# Editing a minibinder against anti-sigma F factor

Target, anti-sigma F factor from Eubacteriales: MTEKTMNHVKIEFSSLPENVSLARVLIASLVAQIDTTLNDLEEVKVAVSEAVSNSIIHGYQNKPDGMVKLEVFIKDGILDITIEDSGIGIENVEEAMTPMFSTIPERMGLGFAFMKSFMDSVSVNSSLDQGTKVSLRKKIISDSSCALMAK

Starting binder, 73 residues: SRRRRRREILFILYRYYSRLINGLPITPEQRQALEDLMVEFLEENGIDASDYDFSSWSVDELIRFFIAFLEAV

Folding the sequences together gives this model.
């Protein structure tokens, strides 16, 4: 039986590389409140780490004076996460999201590929000099009932 | 199951990707293991792996191809 949980967290942090770990710990803590599978937890941690890394490395060009906004909403086993930056943005989002046929040699493209592989949906809203907003969604199956059946 | 196999491969690929982005070396043994896994997976899905010369590809190209193939099947 899935526990009904509603939670809403917003944090903002500087574009420092060590804050990738902060975001990873935060999302792990929030998802752990849901009785979830270890695999789902790890997938969410990877997706958030990659999205935050993209904001710091691509969006802010590794400069520490940017701000990353992380928002998490949990309701009825559905996890909604947004990662937003005010960095340089992405000119061709569709190309960046195409793992095999991307002409982008950057790690950003692989990061999006892993996000898409681990989350139920990924959407990216971005344009040059307008920053980037990544939206991630995943339905988390309760460990107490569905995780036993998935084994 | 197919879903479990896919997940296992994705985490293996993520470990290789993590080494690349952190500037850590991929040993010849590690590279060969990734190629072997790719060949095995292609053949599991009815694709003749001999049509590809993976030995000439970079590790990031192998990862990109593998993810795209996982997504397509």
């Amino acid at each position: 039986m899935t526990e009904k949980t509603m939670n809403h967290v917003k944090i903002e942090f500087s574009s420092l590389p060590e804050n990738v770990s902060l975001a990873r710990v935060l999302i792990a803590s929030l998802v752990a409140q849901i009785d979830t599978t270890l695999n789902d937890l790890e997938e969410v941690k990877v997706a958030v780490s990659e999205a935050v890394s993209n904001s710091i490395i691509h969006g802010y060009q590794n400069k520490p004076d940017g701000m990353v906004k992380l928002e998490v909403f949990i309701k009825d086993g559905i996890l909604d996460i947004t990662i937003e930056d005010s960095g340089i943005g992405i000119e061709n989002v569709e190309e960046a999201m195409t793992p095999m046929f991307s002409t982008i040699p950057e790690r950003m493209g692989l990061g999006f590929a892993f996000m898409k592989s681990f989350m139920d949906s990924v959407s990216v809203n971005s344009s040059l000099d307008q920053g980037t907003k990544v939206s991630l969604r995943k339905k988390i199956i309760s460990d107490s009932s569905c995780a036993l059946m998935a084994k | 199951s197919r879903r479990r196999r896919r997940r296992e491969i994705l985490f293996i690929l993520y470990r290789y990707y993590s080494r690349l982005i952190n500037g850590l070396p991929i040993t010849p043994e590690q590279r060969q293991a990734l190629e072997d896994l790719m060949v095995e997976f292609l053949e599991e899905n009815g694709i003749d792996a001999s049509d590809y010369d993976f030995s000439s590809w970079s590790v990031d190209e192998l990862i990109r191809f593998f993810i795209a193939f996982l997504e397509a099947v």

The site comprised two helical stretches of the target and a loop. One stretch presented Val46 among acidic Glu42, Glu43 and Glu50, and the other presented Arg107 and nonpolar Leu110, Phe114 and Phe118. The binder's helix 1 lay across both, while its helix 3 met the second stretch and the loop, Pro99 to Glu106.

All structures and binding effects described here were computed, not measured. Each design was made from the best one so far, called the template, which changed only where stated. Edited residues belong to the binder, and their contact partners belong to the target unless otherwise noted.

## 1. F11H+L13N

In helix 1, Phe11 rested against target Glu42, Glu43 and Phe118, and Leu13 against Phe114. In silico, F11H+L13N left affinity about unchanged. Both replacements kept those contacts, and His11 added a hydrogen bond to Glu43. Its flat ring probably stood in for that of phenylalanine.

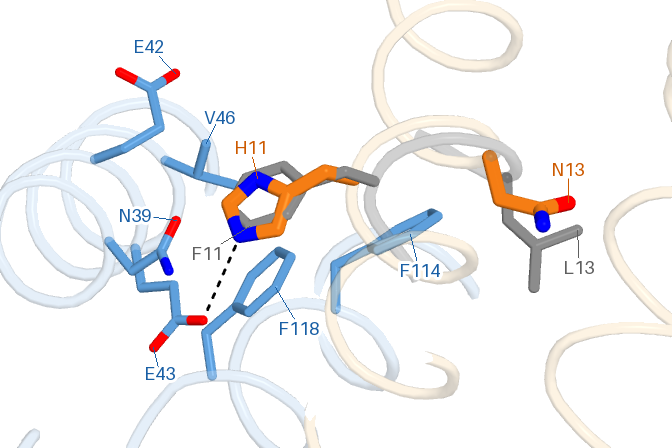
F11H+L13N near target Glu42, Glu43, Phe114 and Phe118, with old side chains gray, new ones orange and target residues blue. Only one of the repeated predictions is pictured each time, with dashes for its possible hydrogen bonds; some don't hold up in repeat predictions, and the text doesn't count them.

## 2. Y14D+R64F

Tyr14 touched target Val46, Glu50 and Phe114 and hydrogen-bonded to Glu50. Arg64, in helix 3, met Pro99 and Leu110 and bonded to the loop backbone. The variant was predicted to bind less strongly than the template. Asp14 placed a negative charge beside Glu50, while Phe64 traded backbone bonds for contact with Ile104 and Pro105. Repulsion or the missing bonds could have been responsible.

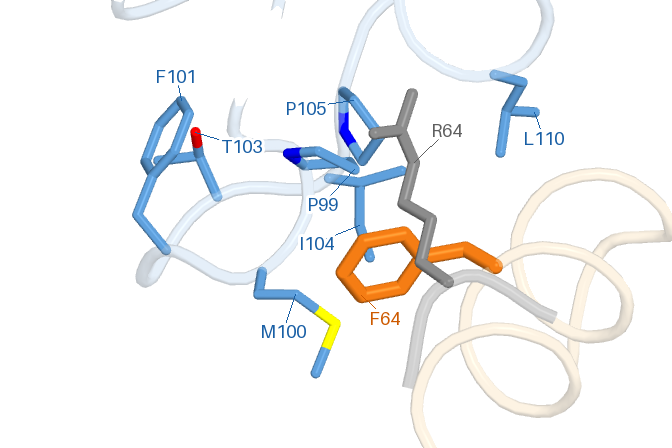
R64F near target Pro99, Ile104, Pro105 and Leu110.

## 3. R4E+A68L

Arg4, in helix 1, had no lasting target contact, and Ala68, in helix 3, touched Met100. When R4E+A68L was introduced, modelled binding held steady. Glu4 remained unengaged, and Leu68 also reached Pro99, apparently to little benefit.

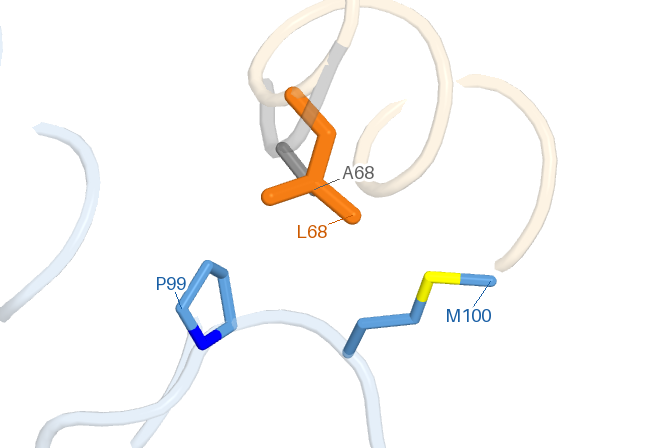
A68L near target Pro99 and Met100.

## 4. Y14S+I21V+V39I

Tyr14 spanned target Val46, Glu50 and Phe114, Ile21 touched Arg107, and Val39 in helix 2 lay outside the interface. In silico, these edits lowered affinity sharply. Ser14 retained only Phe114, Val21 shifted to target Ile57, and Ile39 gained no partner. Binder Tyr17 also lost its hydrogen bond to Glu50. Removal of the large ring at 14 was a plausible cause, though not isolated.

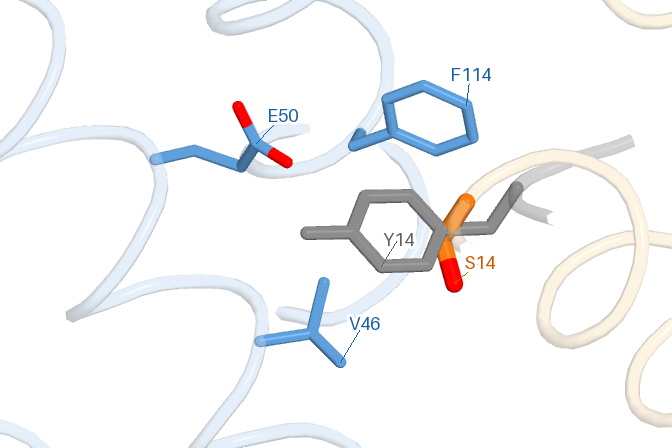
Y14S near target Val46, Glu50 and Phe114.

## 5. F11R

Phe11 lay between target Phe118 and the acidic pair Glu42 and Glu43. The F11R variant was predicted to bind more weakly than the template. Arg11 formed a salt bridge with Glu43 but left Glu42, and binder Arg7 came near the like-charged target Lys138. The results suggested that a charge pair could not replace the ring's packing.

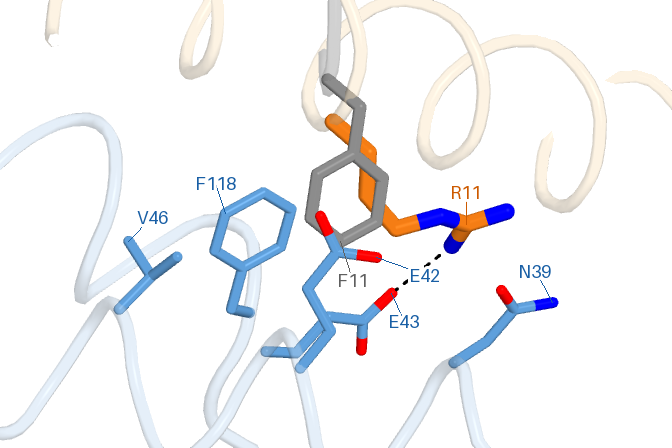
F11R near target Glu42, Glu43 and Phe118.

## 6. D60L+I67D

In helix 3, Asp60 grazed target Leu110, and Ile67 sat against Ala113 and Phe114. With both edits introduced, computed binding declined. Leu60 reached Glu106, while Asp67 exchanged its nonpolar contacts for a hydrogen bond to Ser117. A carboxylate was probably ill suited to that greasy surface.

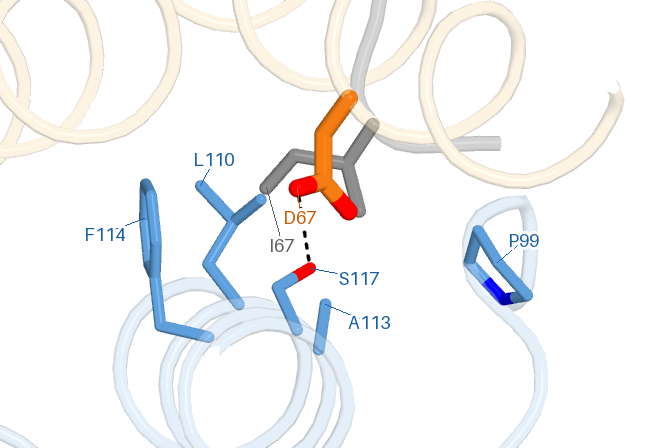
I67D near target Ala113, Phe114 and Ser117.

## 7. D60Y

Asp60 made only glancing contact with target Leu110. In silico, D60Y raised affinity, and this design became the template. Tyr60 lay against both Glu106 and Leu110, and binder Arg64 gained contact with Met100. The ring likely filled space that aspartate had left open, while removing a negative charge near Glu106.

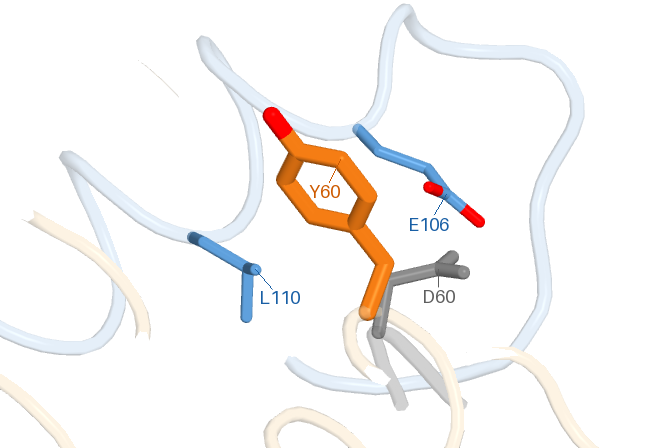
D60Y near target Glu106 and Leu110.

## 8. F11M+L13M+Y14S

Phe11 contacted target Glu42, Glu43 and Phe118, Leu13 contacted Phe114, and Tyr14 reached Val46, Glu50 and Phe114. The variant was expected to bind less strongly than the template. Both methionines preserved the earlier contacts, with Met11 adding Val46. Ser14 lost Val46 and Glu50, and binder Tyr17 lost its hydrogen bonds, making Y14S the likeliest cause.

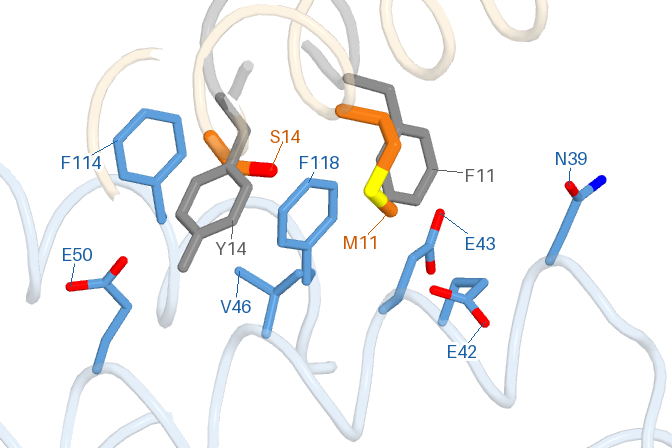
F11M+Y14S near target Glu43, Val46, Glu50, Phe114 and Phe118.

## 9. Y14R+Y17W+R64L

Tyr14 and Tyr17 each hydrogen-bonded to target Glu50 and touched Phe114, with Tyr17 also meeting Arg107 and Leu110. Arg64 lay on Pro99, Met100 and Leu110 and now paired with Glu106. When these edits were introduced, predicted binding fell steeply. Arg14 formed a salt bridge with Glu50, Trp17 lost a backbone bond to Arg107, and Leu64 gave up the Glu106 pairing. Most packing survived, so the contacts did not readily explain so large a loss.

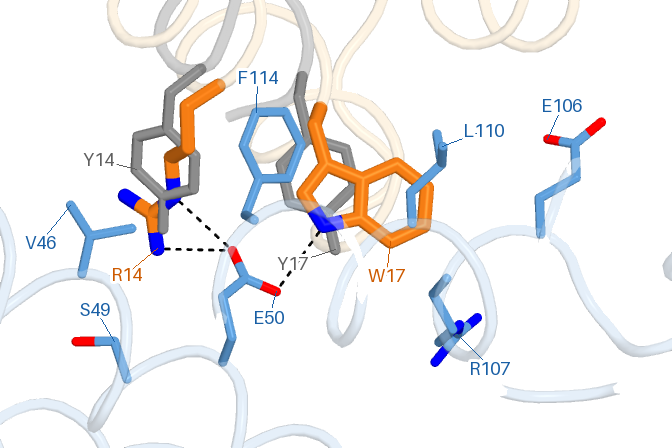
Y14R+Y17W near target Val46, Glu50, Arg107, Leu110 and Phe114.

## 10. S18R+E61Q+R64V

Ser18, in helix 1, had no stable partner. Glu61 sat near the like-charged target Glu106, and Arg64 paired with that residue while touching Pro99, Met100 and Leu110. In silico, the three edits raised affinity, and they were carried forward in the template. Arg18 formed a salt bridge with Glu50, Gln61 met Phe101 and Ser102, and Val64 touched Pro99, Phe101 and Leu110. Relieved repulsion and a closer fit to the loop may both have helped, but no edit was tested alone.

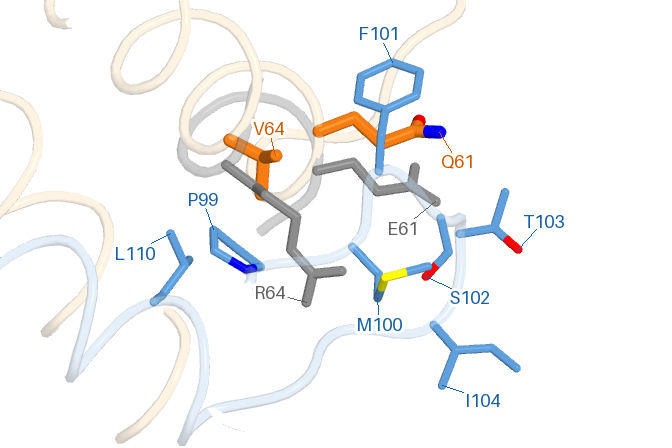
E61Q+R64V near target Pro99, Phe101, Ser102 and Leu110.

## 11. Y14S+I63L

Tyr14 covered target Val46, Glu50 and Phe114, while Ile63 in helix 3 touched Leu110 and Phe114. The variant was predicted to bind far less strongly than the template. Ser14 kept only Phe114, and Leu63 only Leu110. Binder Tyr17 again lost its bond to Glu50, suggesting that the ring at 14 also supported its neighbor.

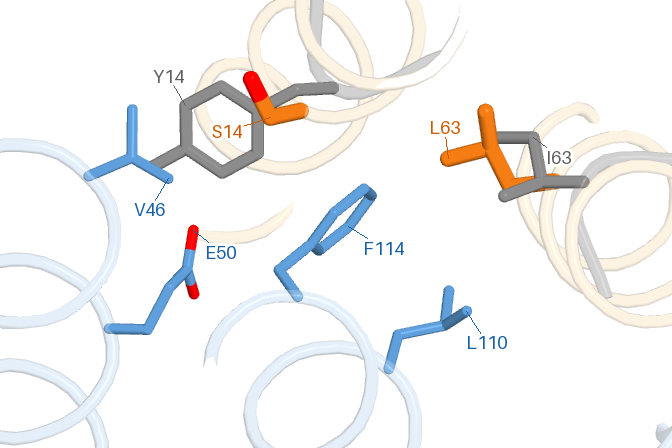
Y14S+I63L near target Val46, Glu50, Leu110 and Phe114.

## 12. Y17W+E71A

Tyr17 hydrogen-bonded to target Glu50 and rested on Leu110 and Phe114, while Glu71 just brushed Ser117. On introduction of Y17W+E71A, modelled binding stayed about the same. Trp17 left Glu50 but lay against Arg107, Leu110 and Phe114, and Ala71 had no partner. Aromatic packing at 17 seemed to matter more than the hydrogen bond.

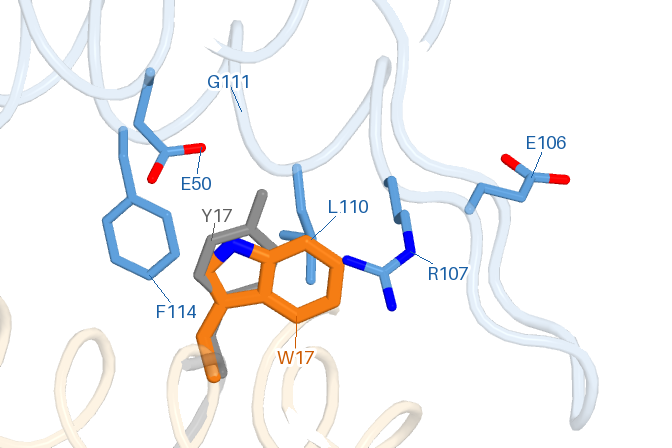
Y17W near target Glu50, Arg107, Leu110 and Phe114.

## 13. I21V+I63L

Ile21 touched target Arg107, and Ile63 touched Leu110 and Phe114. In silico, I21V+I63L did not appreciably alter affinity. Val21 kept Arg107, and Leu63 kept Leu110 but lost Phe114. Tolerance of these conservative edits pointed to Y14S as the main source of the losses in designs 4 and 11.

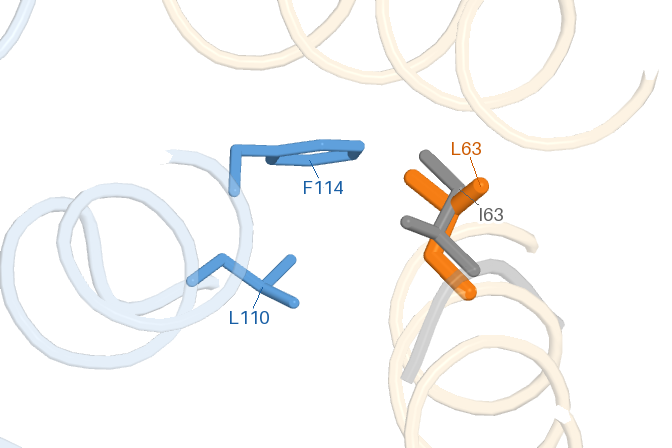
I63L near target Leu110 and Phe114.

## 14. Y14N+V64T+E71S

Tyr14 lay on target Val46 and Phe114 and bonded to Glu50, Val64 met Pro99, Phe101 and Leu110, and Glu71 grazed Ser117. The variant's computed binding was weaker than the template's. Asn14 still bonded to Glu50 but lost Val46, Thr64 lost Leu110, and Ser71 had no lasting contact. The polar replacements at 14 and 64 probably covered too little nonpolar surface.

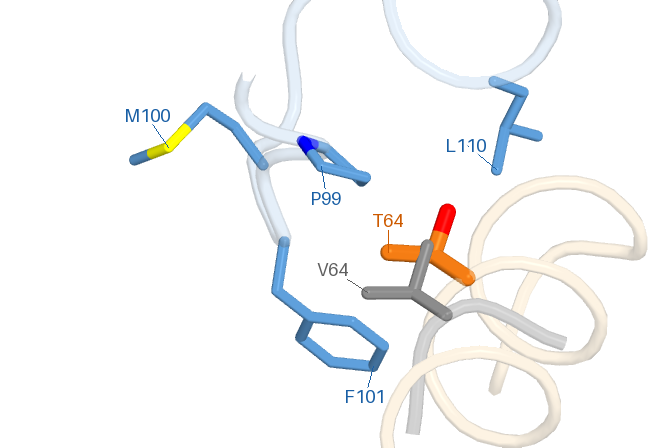
V64T near target Pro99, Phe101 and Leu110.

## 15. Y17F+I21F

Tyr17 bonded to target Glu50 and touched Leu110 and Phe114, and Ile21, a helical turn away, touched only Arg107. When Y17F+I21F was introduced, predicted binding improved, and the design became the template. Phe17 lay against Glu50, Arg107, Leu110 and Phe114, and Phe21 extended across Pro105, Glu106 and Arg107. The broader packing apparently outweighed the loss of Glu50's bonds to binder Tyr17 and Arg18, although the two edits were not separated.

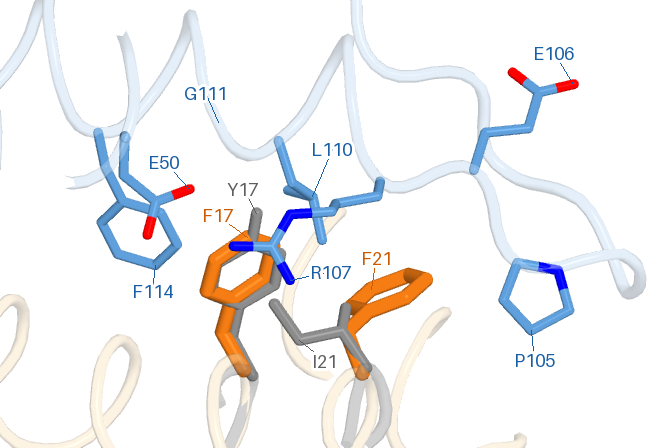
Y17F+I21F near target Glu50, Pro105, Glu106, Arg107, Leu110 and Phe114.

## 16. F11N+Y60L

Phe11 sat against target Glu42, Glu43 and Phe118. Tyr60 now touched Ser102, Pro105, Glu106 and Leu110 and hydrogen-bonded to the backbone of Met100 and Glu106. In silico, F11N+Y60L greatly lowered affinity. Asn11 scarcely reached Phe118, and Leu60 kept only Pro105 and Leu110. Either smaller side chain could have loosened the interface.

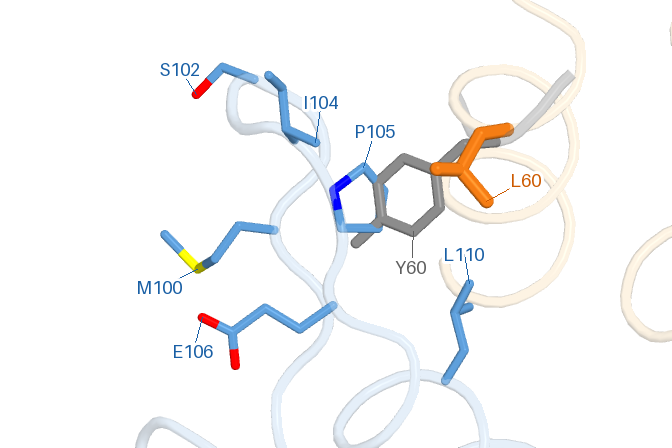
Y60L near target Met100, Ser102, Pro105, Glu106 and Leu110.

## 17. F11N

Here only Phe11, the partner of target Glu42, Glu43 and Phe118, was replaced. The variant was predicted to bind much more weakly than the template. Asn11 lost both glutamates and merely grazed Phe118, so this edit alone sufficed for a large loss. Since histidine had been tolerated, short reach and the missing ring were likelier causes than polarity.

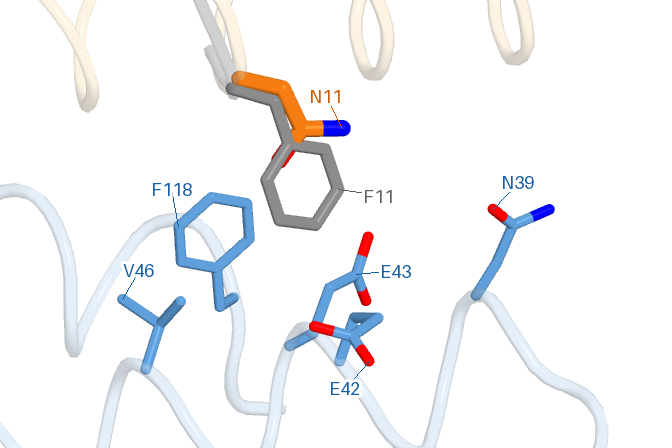
F11N near target Glu42, Glu43 and Phe118.

## 18. Y60F+V64A

Tyr60 bonded to the target loop's backbone and lay along Ser102, Pro105, Glu106 and Leu110, while Val64 touched Pro99, Phe101 and Leu110. With Y60F+V64A in the template, modelled binding declined. Phe60, lacking the hydroxyl, lost the bonds and kept only Glu106 and Leu110, and Ala64 made only faint contacts. Binder Gln61 also left Ser102 and Thr103, suggesting a weaker hold on the whole loop.

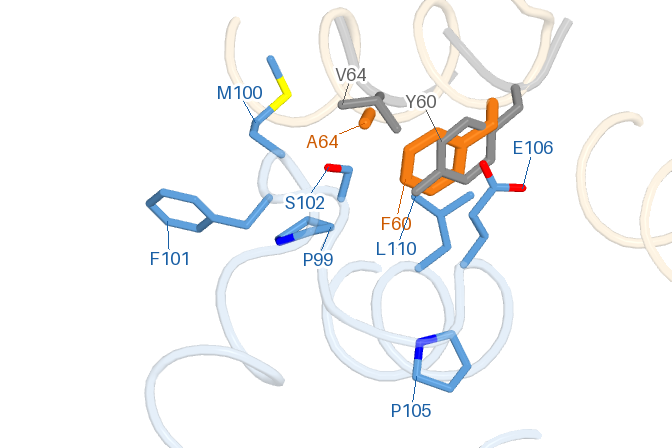
Y60F+V64A near target Pro99, Met100, Phe101, Glu106 and Leu110.

## 19. R6M+F17S+F21S

Arg6, in helix 1, brushed target Ser117. Phe17 met Glu50, Arg107, Leu110 and Phe114, and Phe21 covered Pro105 to Arg107. In silico, these edits lowered affinity. Ser17 retained only Phe114, Met6 and Ser21 had no lasting partners, and binder Tyr60 lost several loop contacts. Removing both rings probably left the surface around Arg107 uncovered.

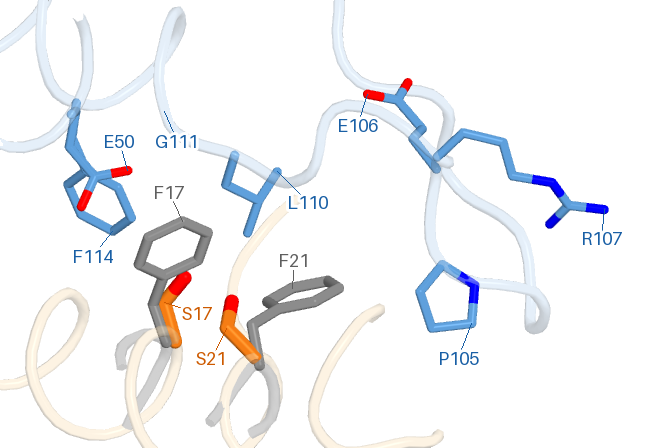
F17S+F21S near target Glu50, Pro105, Arg107, Leu110 and Phe114.

## The final design and what the target favored

Design 15 was the best overall, carrying Y17F+S18R+I21F+D60Y+E61Q+R64V. It was predicted to bind far more strongly than the starting binder, with a confidently modelled interface.

Final sequence: SRRRRRREILFILYRYFRRLFNGLPITPEQRQALEDLMVEFLEENGIDASDYDFSSWSVYQLIVFFIAFLEAV

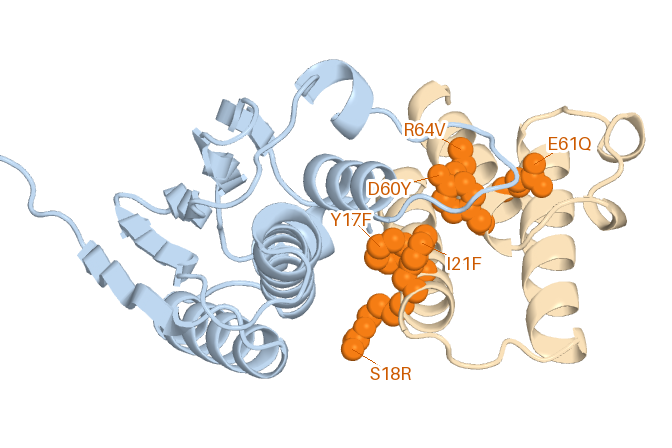
The final complex, with the target pale blue, the binder pale orange and side chains that differ from the start shown as orange spheres.

On binder helix 1, the predictions favored a row of aromatic rings. Position 11 suited phenylalanine, or possibly histidine, against target Glu42, Glu43 and Phe118. Position 14 suited tyrosine, which covered Val46 and Phe114 while bonding to Glu50; every design replacing it fared worse, although all carried other edits. Position 17 accepted several aromatics over Leu110 and Phe114, and did best as phenylalanine with Phe21 alongside, facing Pro105 to Arg107.

On binder helix 3, the predictions favored tyrosine at 60, packing on target Glu106 and Leu110 and bonding to the loop backbone. They also favored neutral Gln61 with compact, nonpolar Val64 against the loop, and nonpolar Ile67 on Ala113 and Phe114.

The predictions argued against small polar residues in place of the rings, and against acidic residues beside target Glu50, Glu106 or Phe114. Despite the target's acidic surface, designs that traded the ring at 11 or 14 for arginine gained a salt bridge yet were predicted to bind more weakly.